Engineer: A lone aspartate sits in a loop beside largely hydrophobic strands at this site on an outer membrane protein beta-barrel domain-containing protein from Archangiaceae.

The target sequence is: MKRLMQAWVLVPWVAMAQGTAAPEKTTPSETESVRVEDRQRNFGAMLAPAVLPDGGSAVAGWVGAPEVGVSYRQGLSGWELGARARFDYLHLSTTVEAVGRWPVWSEGAWAVAPELGLGVTANPGSRYFDALNLRGWFLRVDPALVATWRVVETVAALGTVEVPYDIGLSPGGTWRVKPLAGVGAEIYIGEDLTLSLLGQLGADVFKEVRGVTQSRLGYGARLGLGVRLF

The starting minibinder is: DDDYYYFPFFSPKKRKILREMTDLLKSSFLKIDPKDLIKAIKKQGIITVAFTFSALAVIFLGDDDDDDLEKIYSLFKSIVKAVLDDD

Here is the predicted structure of the unmutated complex.
């Protein structure tokens, strides 16, 4: 079990090295079907629900407000598993997550995939840039839903709903939930490079130890690049 | 239709630089030793961050009329080389 989990974390790099160093022969009749599947799957985006092929992988990075981050995704049979790290520079908090994504529906130009992130947030409680901040170690649970509409061959529109929960571990009794709805776009610059944009609005609801529950406008904006490794 | 890195906002020079940067990222990942998992993840992370800032600078901040694009590429290449040489 641990060996299989460890192998899956490393599989993209090993598979990519083998694929590059020893390209496999293709059958003559697969050229048309491979081309069609490549058009449907040819991006390294962090946001769109299109599924990487089994054994495929992508890395991505983004900047924006209030977060910057990086992510990695591995295609598995019918779903994706990945990891991401985010840094909220207004609060100096860091979140590291494992992320699963399941493409439950696609038809024509539309696709929908639920997503679940599980991880840890570490927040030192900085108030240099925002007087309203939490301090501590948190369990992160981040359910999301991503929908796309392929407007043209090179551009997809995005709709998202994301509800990240931070549940206080040390100290206990703190929590944050930040339900966000978003719209955005992905631009498929080539077979292996994607530019992504996302804007999100919603609520930011949180409680400190021994404090009262507070709420304010929640927001997010991302400008990102994804690279499909294979 | 003849260049996958073409988009209305990208000049031929930007497309060339972005292609080279993307290829460098992909080839650099092949050179990372996967046996030390933690070190490999750190190297991959650093290169991904460097790529993200550099490529976004090419897309949004670069100017075709001077050497800024080549300087950005040179910086990214130097970071990749430094990361790969660190054992």

Analyst: Structures and binding effects alike are predictions, not measurements, and may be mistaken. That aspartate is target D192. The binder lays two helices across the strands, with its N-terminal loop near target I189.

Engineer: What does V to L at position 49 of the binder do?

Analyst: V49, in helix 2, only grazes target V70. The design scores above the start and becomes the incumbent. L49 rests against V70, and in a shifted pose binder T52 gains target W62, though binder Y5 loses target D192 and L193. The longer side chain probably reaches the strand more easily.

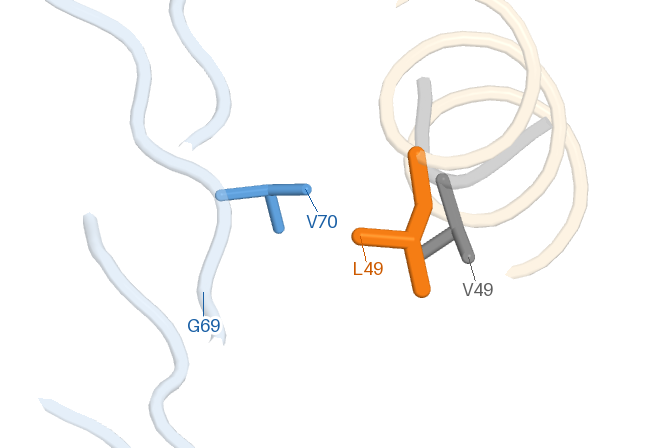
V to L at position 49, with the old side chain gray, the new one orange, and target G69 and V70 blue. Dashes in these pictures mark polar contacts in a single prediction; some don't hold up in repeat predictions, and the text doesn't count them.

Engineer: And Y to E at position 5?

Analyst: Y5, in the N-terminal loop, brushes target I189 and G190. The score is essentially unchanged, so the incumbent stays. E5 has no lasting partner, but binder Y4 meets target I189 and L193, perhaps compensating.

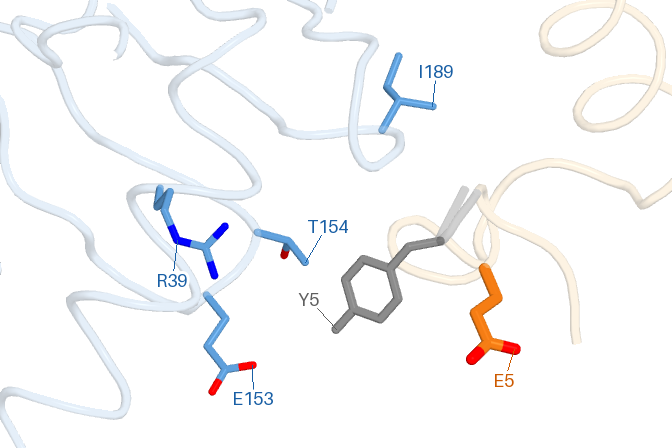
Y to E at position 5, with target R39, E153, T154 and I189.

Engineer: What about I to M at position 38 with K to E at position 42?

Analyst: Neither helix 2 residue has a steady target contact. Predicted affinity is about the same, and neither mutation is kept. The replacements also stay clear of the target, which may be why a charge reversal is tolerated.

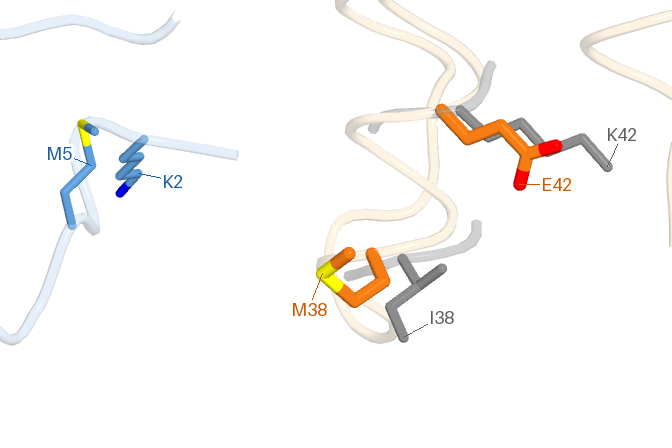
I to M at position 38 and K to E at position 42, with target K2 and M5.

Engineer: How about L to R at position 18 with F to Y at position 51?

Analyst: L18, in helix 1, skims target L193, while F51, in helix 2, lies against target L193, L225 and V227. This design scores far below the incumbent and cannot be placed reliably. A charge and a hydroxyl may be costly to bury on that hydrophobic patch, but their effects cannot be separated.

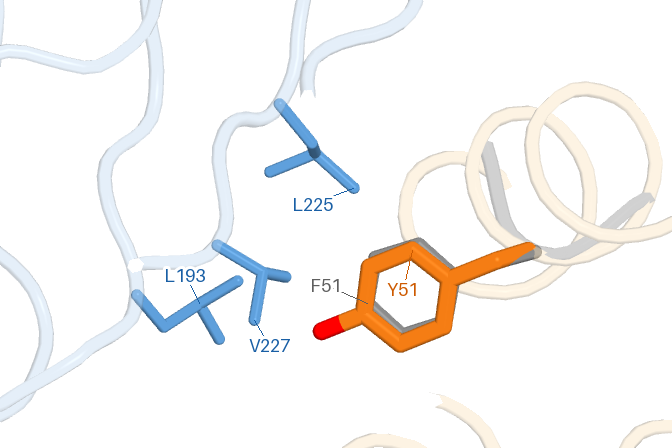
F to Y at position 51, overlaid on the earlier pose, with target L193, L225 and V227.

Engineer: What comes of I to L at position 41?

Analyst: I41, in helix 2, has no regular partner. The design scores level with the incumbent, which stays. L41 reaches target V9 and binder Y5 meets target G190, but these contacts bring no evident gain.

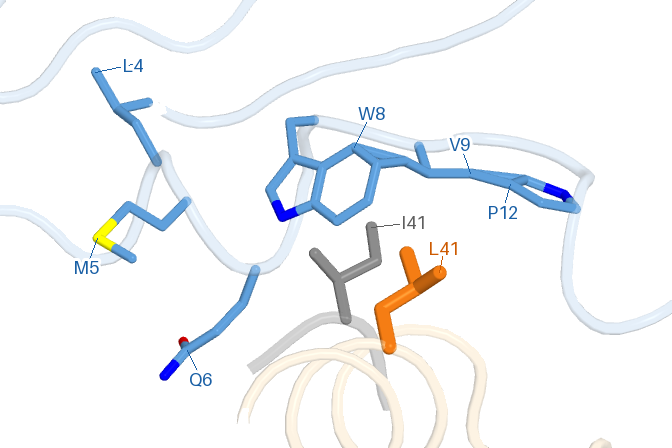
I to L at position 41, with target residues including W8, V9 and P12.

Engineer: And D to N at position 3 with F to M at position 51?

Analyst: Loop residue D3 grazes target E191, and F51 covers target L193, L225 and V227. The modelled interface holds steady, and neither mutation carries forward. N3 is free and M51 retains only L225, while neighbouring contacts rearrange. Position 51 apparently tolerates a nonpolar side chain without a ring.

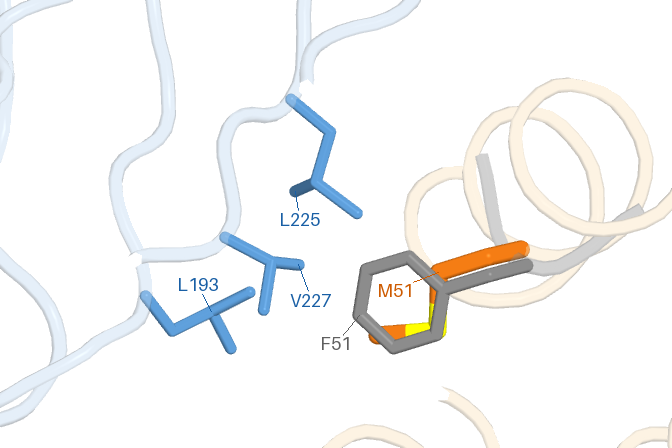
F to M at position 51, with target L193, L225 and V227.

Engineer: What about F to M at position 10 with Q to I at position 44?

Analyst: F10, in the loop, leans on target I189, and Q44, in helix 2, brushes target W8. The score hardly moves, leaving the incumbent in place. M10 loses its contact and I44 just reaches target V59, so the ring at position 10 seems dispensable here.

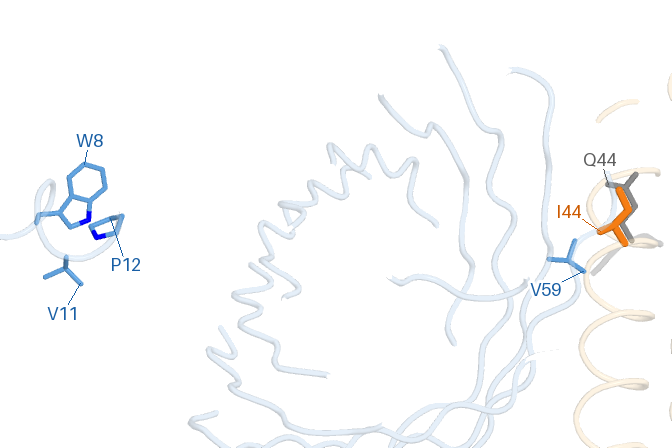
Q to I at position 44, with target W8, V11, P12 and V59.

Engineer: How does L to A at position 25 fare with I to M at position 38?

Analyst: L25, in helix 1, sits against target V227, while I38 is unengaged. Predicted affinity is lower. Neither new residue holds a contact, and binder T52 loses target W62. Since M38 is tolerated in an earlier pair, losing leucine's reach to V227 is the likelier cause, though it is not tested alone.

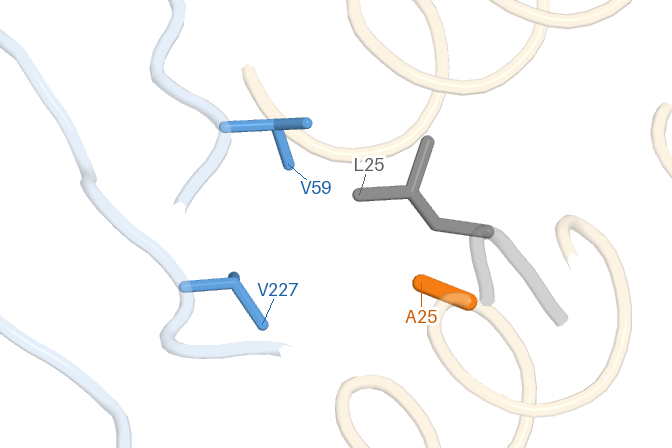
L to A at position 25, with target V59 and V227.

Engineer: And Q to G at position 44 with A to P at position 55?

Analyst: Both make glancing contacts from helix 2, Q44 with target W8 and A55 with target L225. The design is far inferior by the score. G44 has no partner, and P55 presses on L225 while binder I59 loses it. Glycine loosens helices and proline breaks their backbone hydrogen bonding, so either could disturb this one.

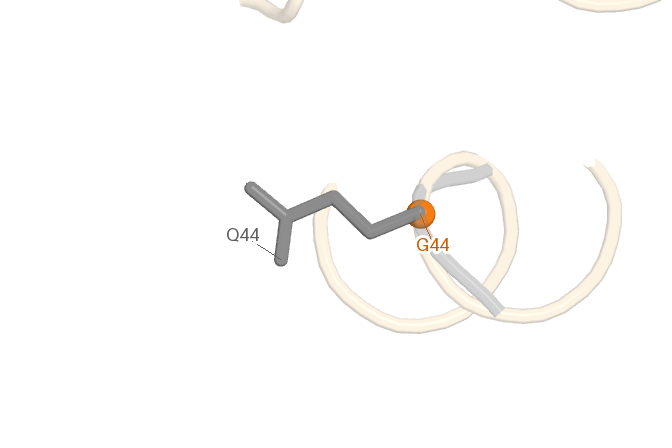
Q to G at position 44, with the old binder overlaid on the new pose.

Engineer: What about K to A at position 26 with T to R at position 52?

Analyst: K26, in helix 1, forms a salt bridge with target D192 and lies along target V227. T52, in helix 2, meets target G61 and W62. The modelled interface deteriorates sharply, with no dependable pose. Removing the bridge, crowding arginine against the strand, or both could explain it.

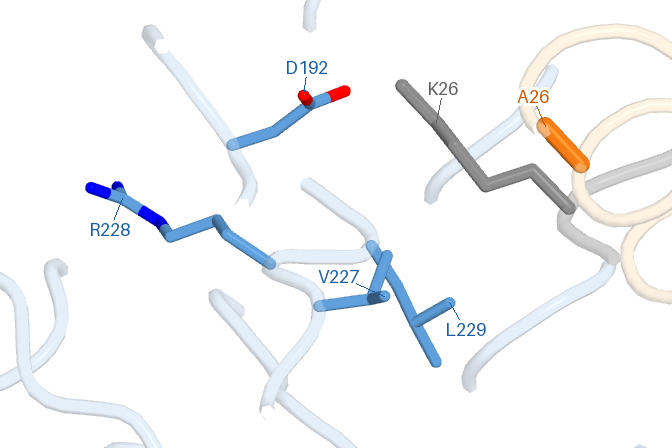
K to A at position 26, overlaid on the earlier pose, with target D192, V227, R228 and L229.

Engineer: And P to K at position 34 with I to A at position 41?

Analyst: Neither P34, between the helices, nor I41 steadily touches the target. Predicted affinity is higher, and both mutations enter the incumbent. K34 stays free, A41 meets target W13, and binder F29 trades target V59 for Y72 and F230. A smaller side chain or a more flexible loop may let the helices settle differently, but neither mutation can take sole credit.

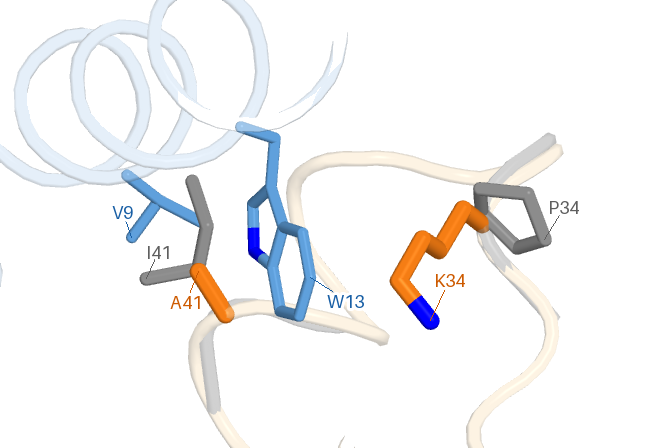
P to K at position 34 and I to A at position 41, with the old binder overlaid on the new pose beside target V9 and W13.

Engineer: What follows from Y to M at position 6 with L to P at position 37?

Analyst: Loop residue Y6 rests on target I189 and G190, and L37, in helix 2, skims target V14. The design roughly ties the incumbent and is not kept. M6 disengages, binder Y5 picks up I189, and P37 sits against V14. Proline is probably tolerable this near the start of a helix.

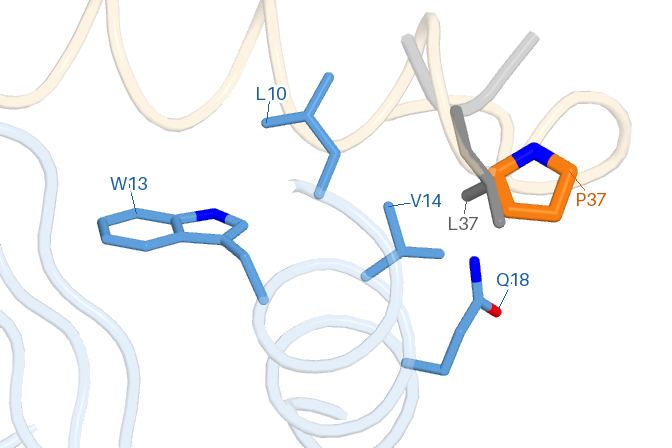
L to P at position 37, with target L10, W13, V14 and Q18.

Engineer: How about L to M at position 18 with A to D at position 40?

Analyst: Neither has a persistent contact in the incumbent. The design scores below it. M18 grazes target L193, D40 in helix 2 has no partner, and binder F29 loses target Y72 and F230. The previous design loses those without penalty, so the contacts do not explain the drop.

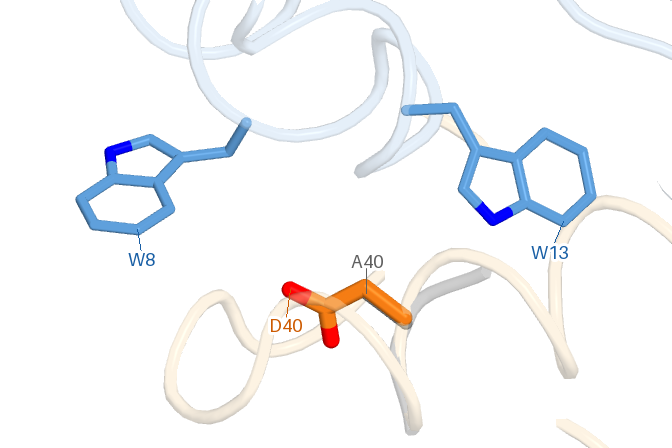
A to D at position 40, with target W8 and W13.

Engineer: And F to N at position 29 with L to T at position 37?

Analyst: F29, in helix 1, touches target M16, Y72, L229 and F230, while L37 brushes target V14. Predicted affinity is little changed, and the incumbent stands. N29 keeps only L229, but T37 engages target W13 and V14 and binder Q44 gains target V59, possibly offsetting the missing ring.

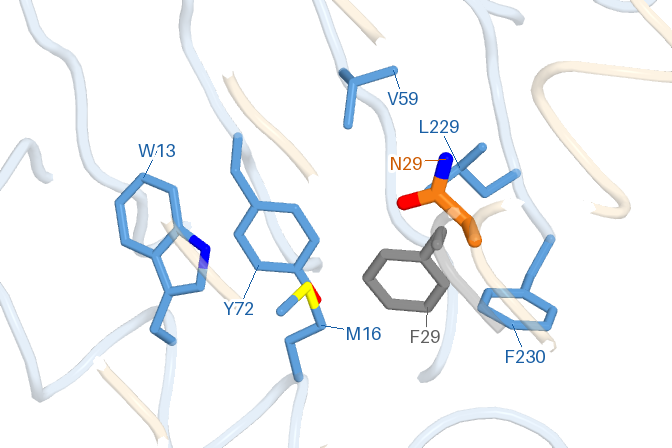
F to N at position 29, with target residues including M16, Y72, L229 and F230.

Engineer: What about Y to T at position 5 with F to V at position 7?

Analyst: Y5 lightly touches target Y188, and its loop neighbour F7 covers target I187 and I189. The modelled interface improves, making this the incumbent. T5 is free, V7 keeps I189, and binder Y4 now lies on target I189 and G190 and hydrogen bonds to D192. Together, the smaller side chains may make room for Y4.

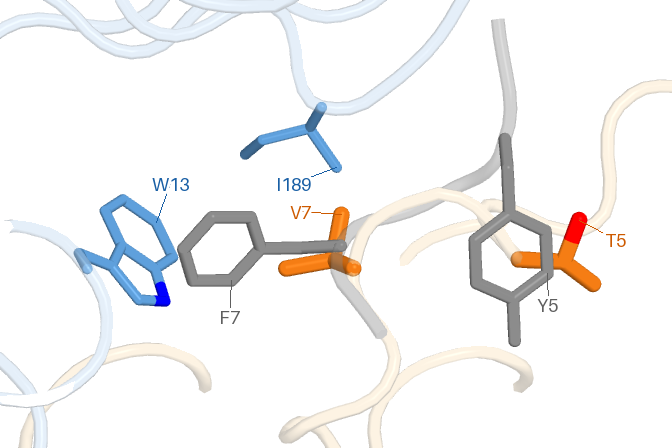
Y to T at position 5 and F to V at position 7, with the old binder overlaid on the new pose beside target W13 and I189.

Engineer: What does K to V at position 26 do?

Analyst: K26 pairs with target D192 and runs along target V227 and L229. Predicted affinity is far lower, and no reliable pose emerges. This single mutation isolates the position: valine presumably supplies neither lysine's charge nor its reach.

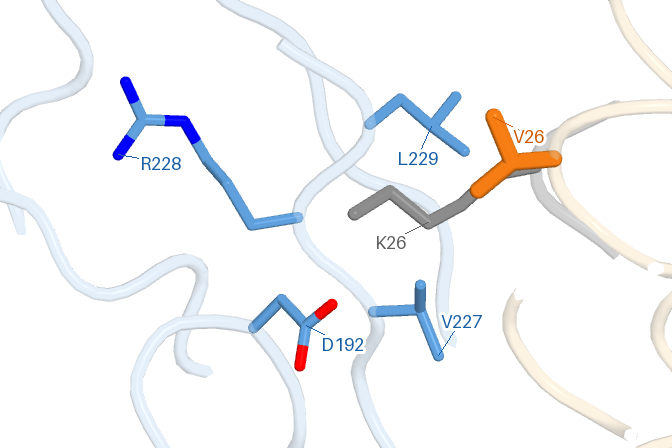
K to V at position 26, overlaid on the earlier pose, with target D192, V227, R228 and L229.

Engineer: And F to H at position 9 with F to Y at position 60?

Analyst: Loop residue F9 has no steady partner, while F60, in helix 2, nestles against target L195 and L223. By the score, the design is greatly inferior. It takes a different pose, with H9 still free and Y60 hydrogen bonded to target T94. The hydroxyl may suit the leucine patch poorly, though H9 could contribute.

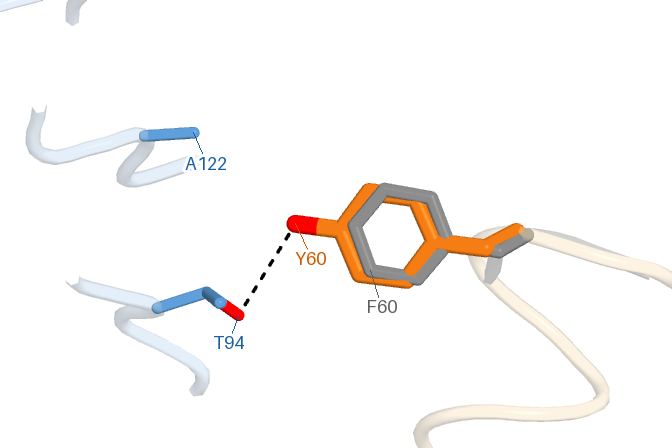
F to Y at position 60, with the old binder overlaid on the new pose beside target T94 and A122.

Engineer: Which design is best overall?

Analyst: The incumbent carrying T5, V7, K34, A41 and L49, which scores far above the start and has a confidently predicted interface.

Its sequence is: DDDYTYVPFFSPKKRKILREMTDLLKSSFLKIDKKDLIKAAKKQGIITLAFTFSALAVIFLGDDDDDDLEKIYSLFKSIVKAVLDDD

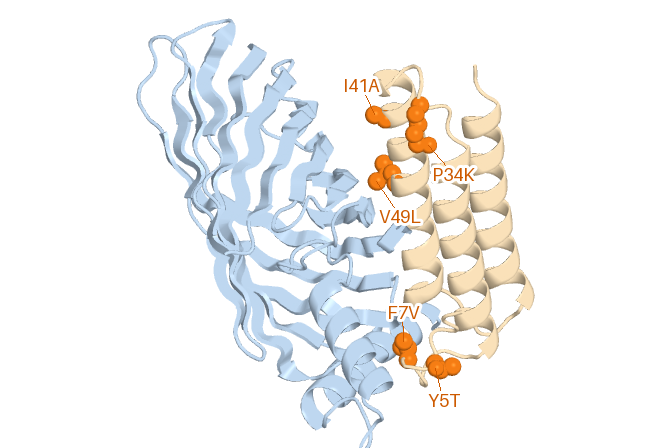
The final complex, with the target pale blue, the binder pale orange and side chains that differ from the start as orange spheres.

Engineer: So what does this target want from a binder?

Analyst: The predictions favor nonpolar cover for the strands and polar partners for target D192. Binder K26 offers both a long aliphatic chain and a positive charge, and in the final model binder R19 adds a salt bridge and Y4 a hydrogen bond to that aspartate.

Along the strands, they favor binder L25 at target V227, leucine over valine at position 49 beside target V70, and compact T52 over target G61 and W62. Binder F51, L56 and F60 cover the target's leucines, with methionine tolerated at position 51. Smaller residues at positions 5 and 7 are favored as a pair, as is K34 with A41.

They argue against replacing binder K26 with a short nonpolar residue. With less certainty, because the mutations come in pairs, they also disfavor trimming L25, tyrosine at 51 or 60, arginine at 18 or 52, aspartate at 40, and glycine or proline well inside helix 2.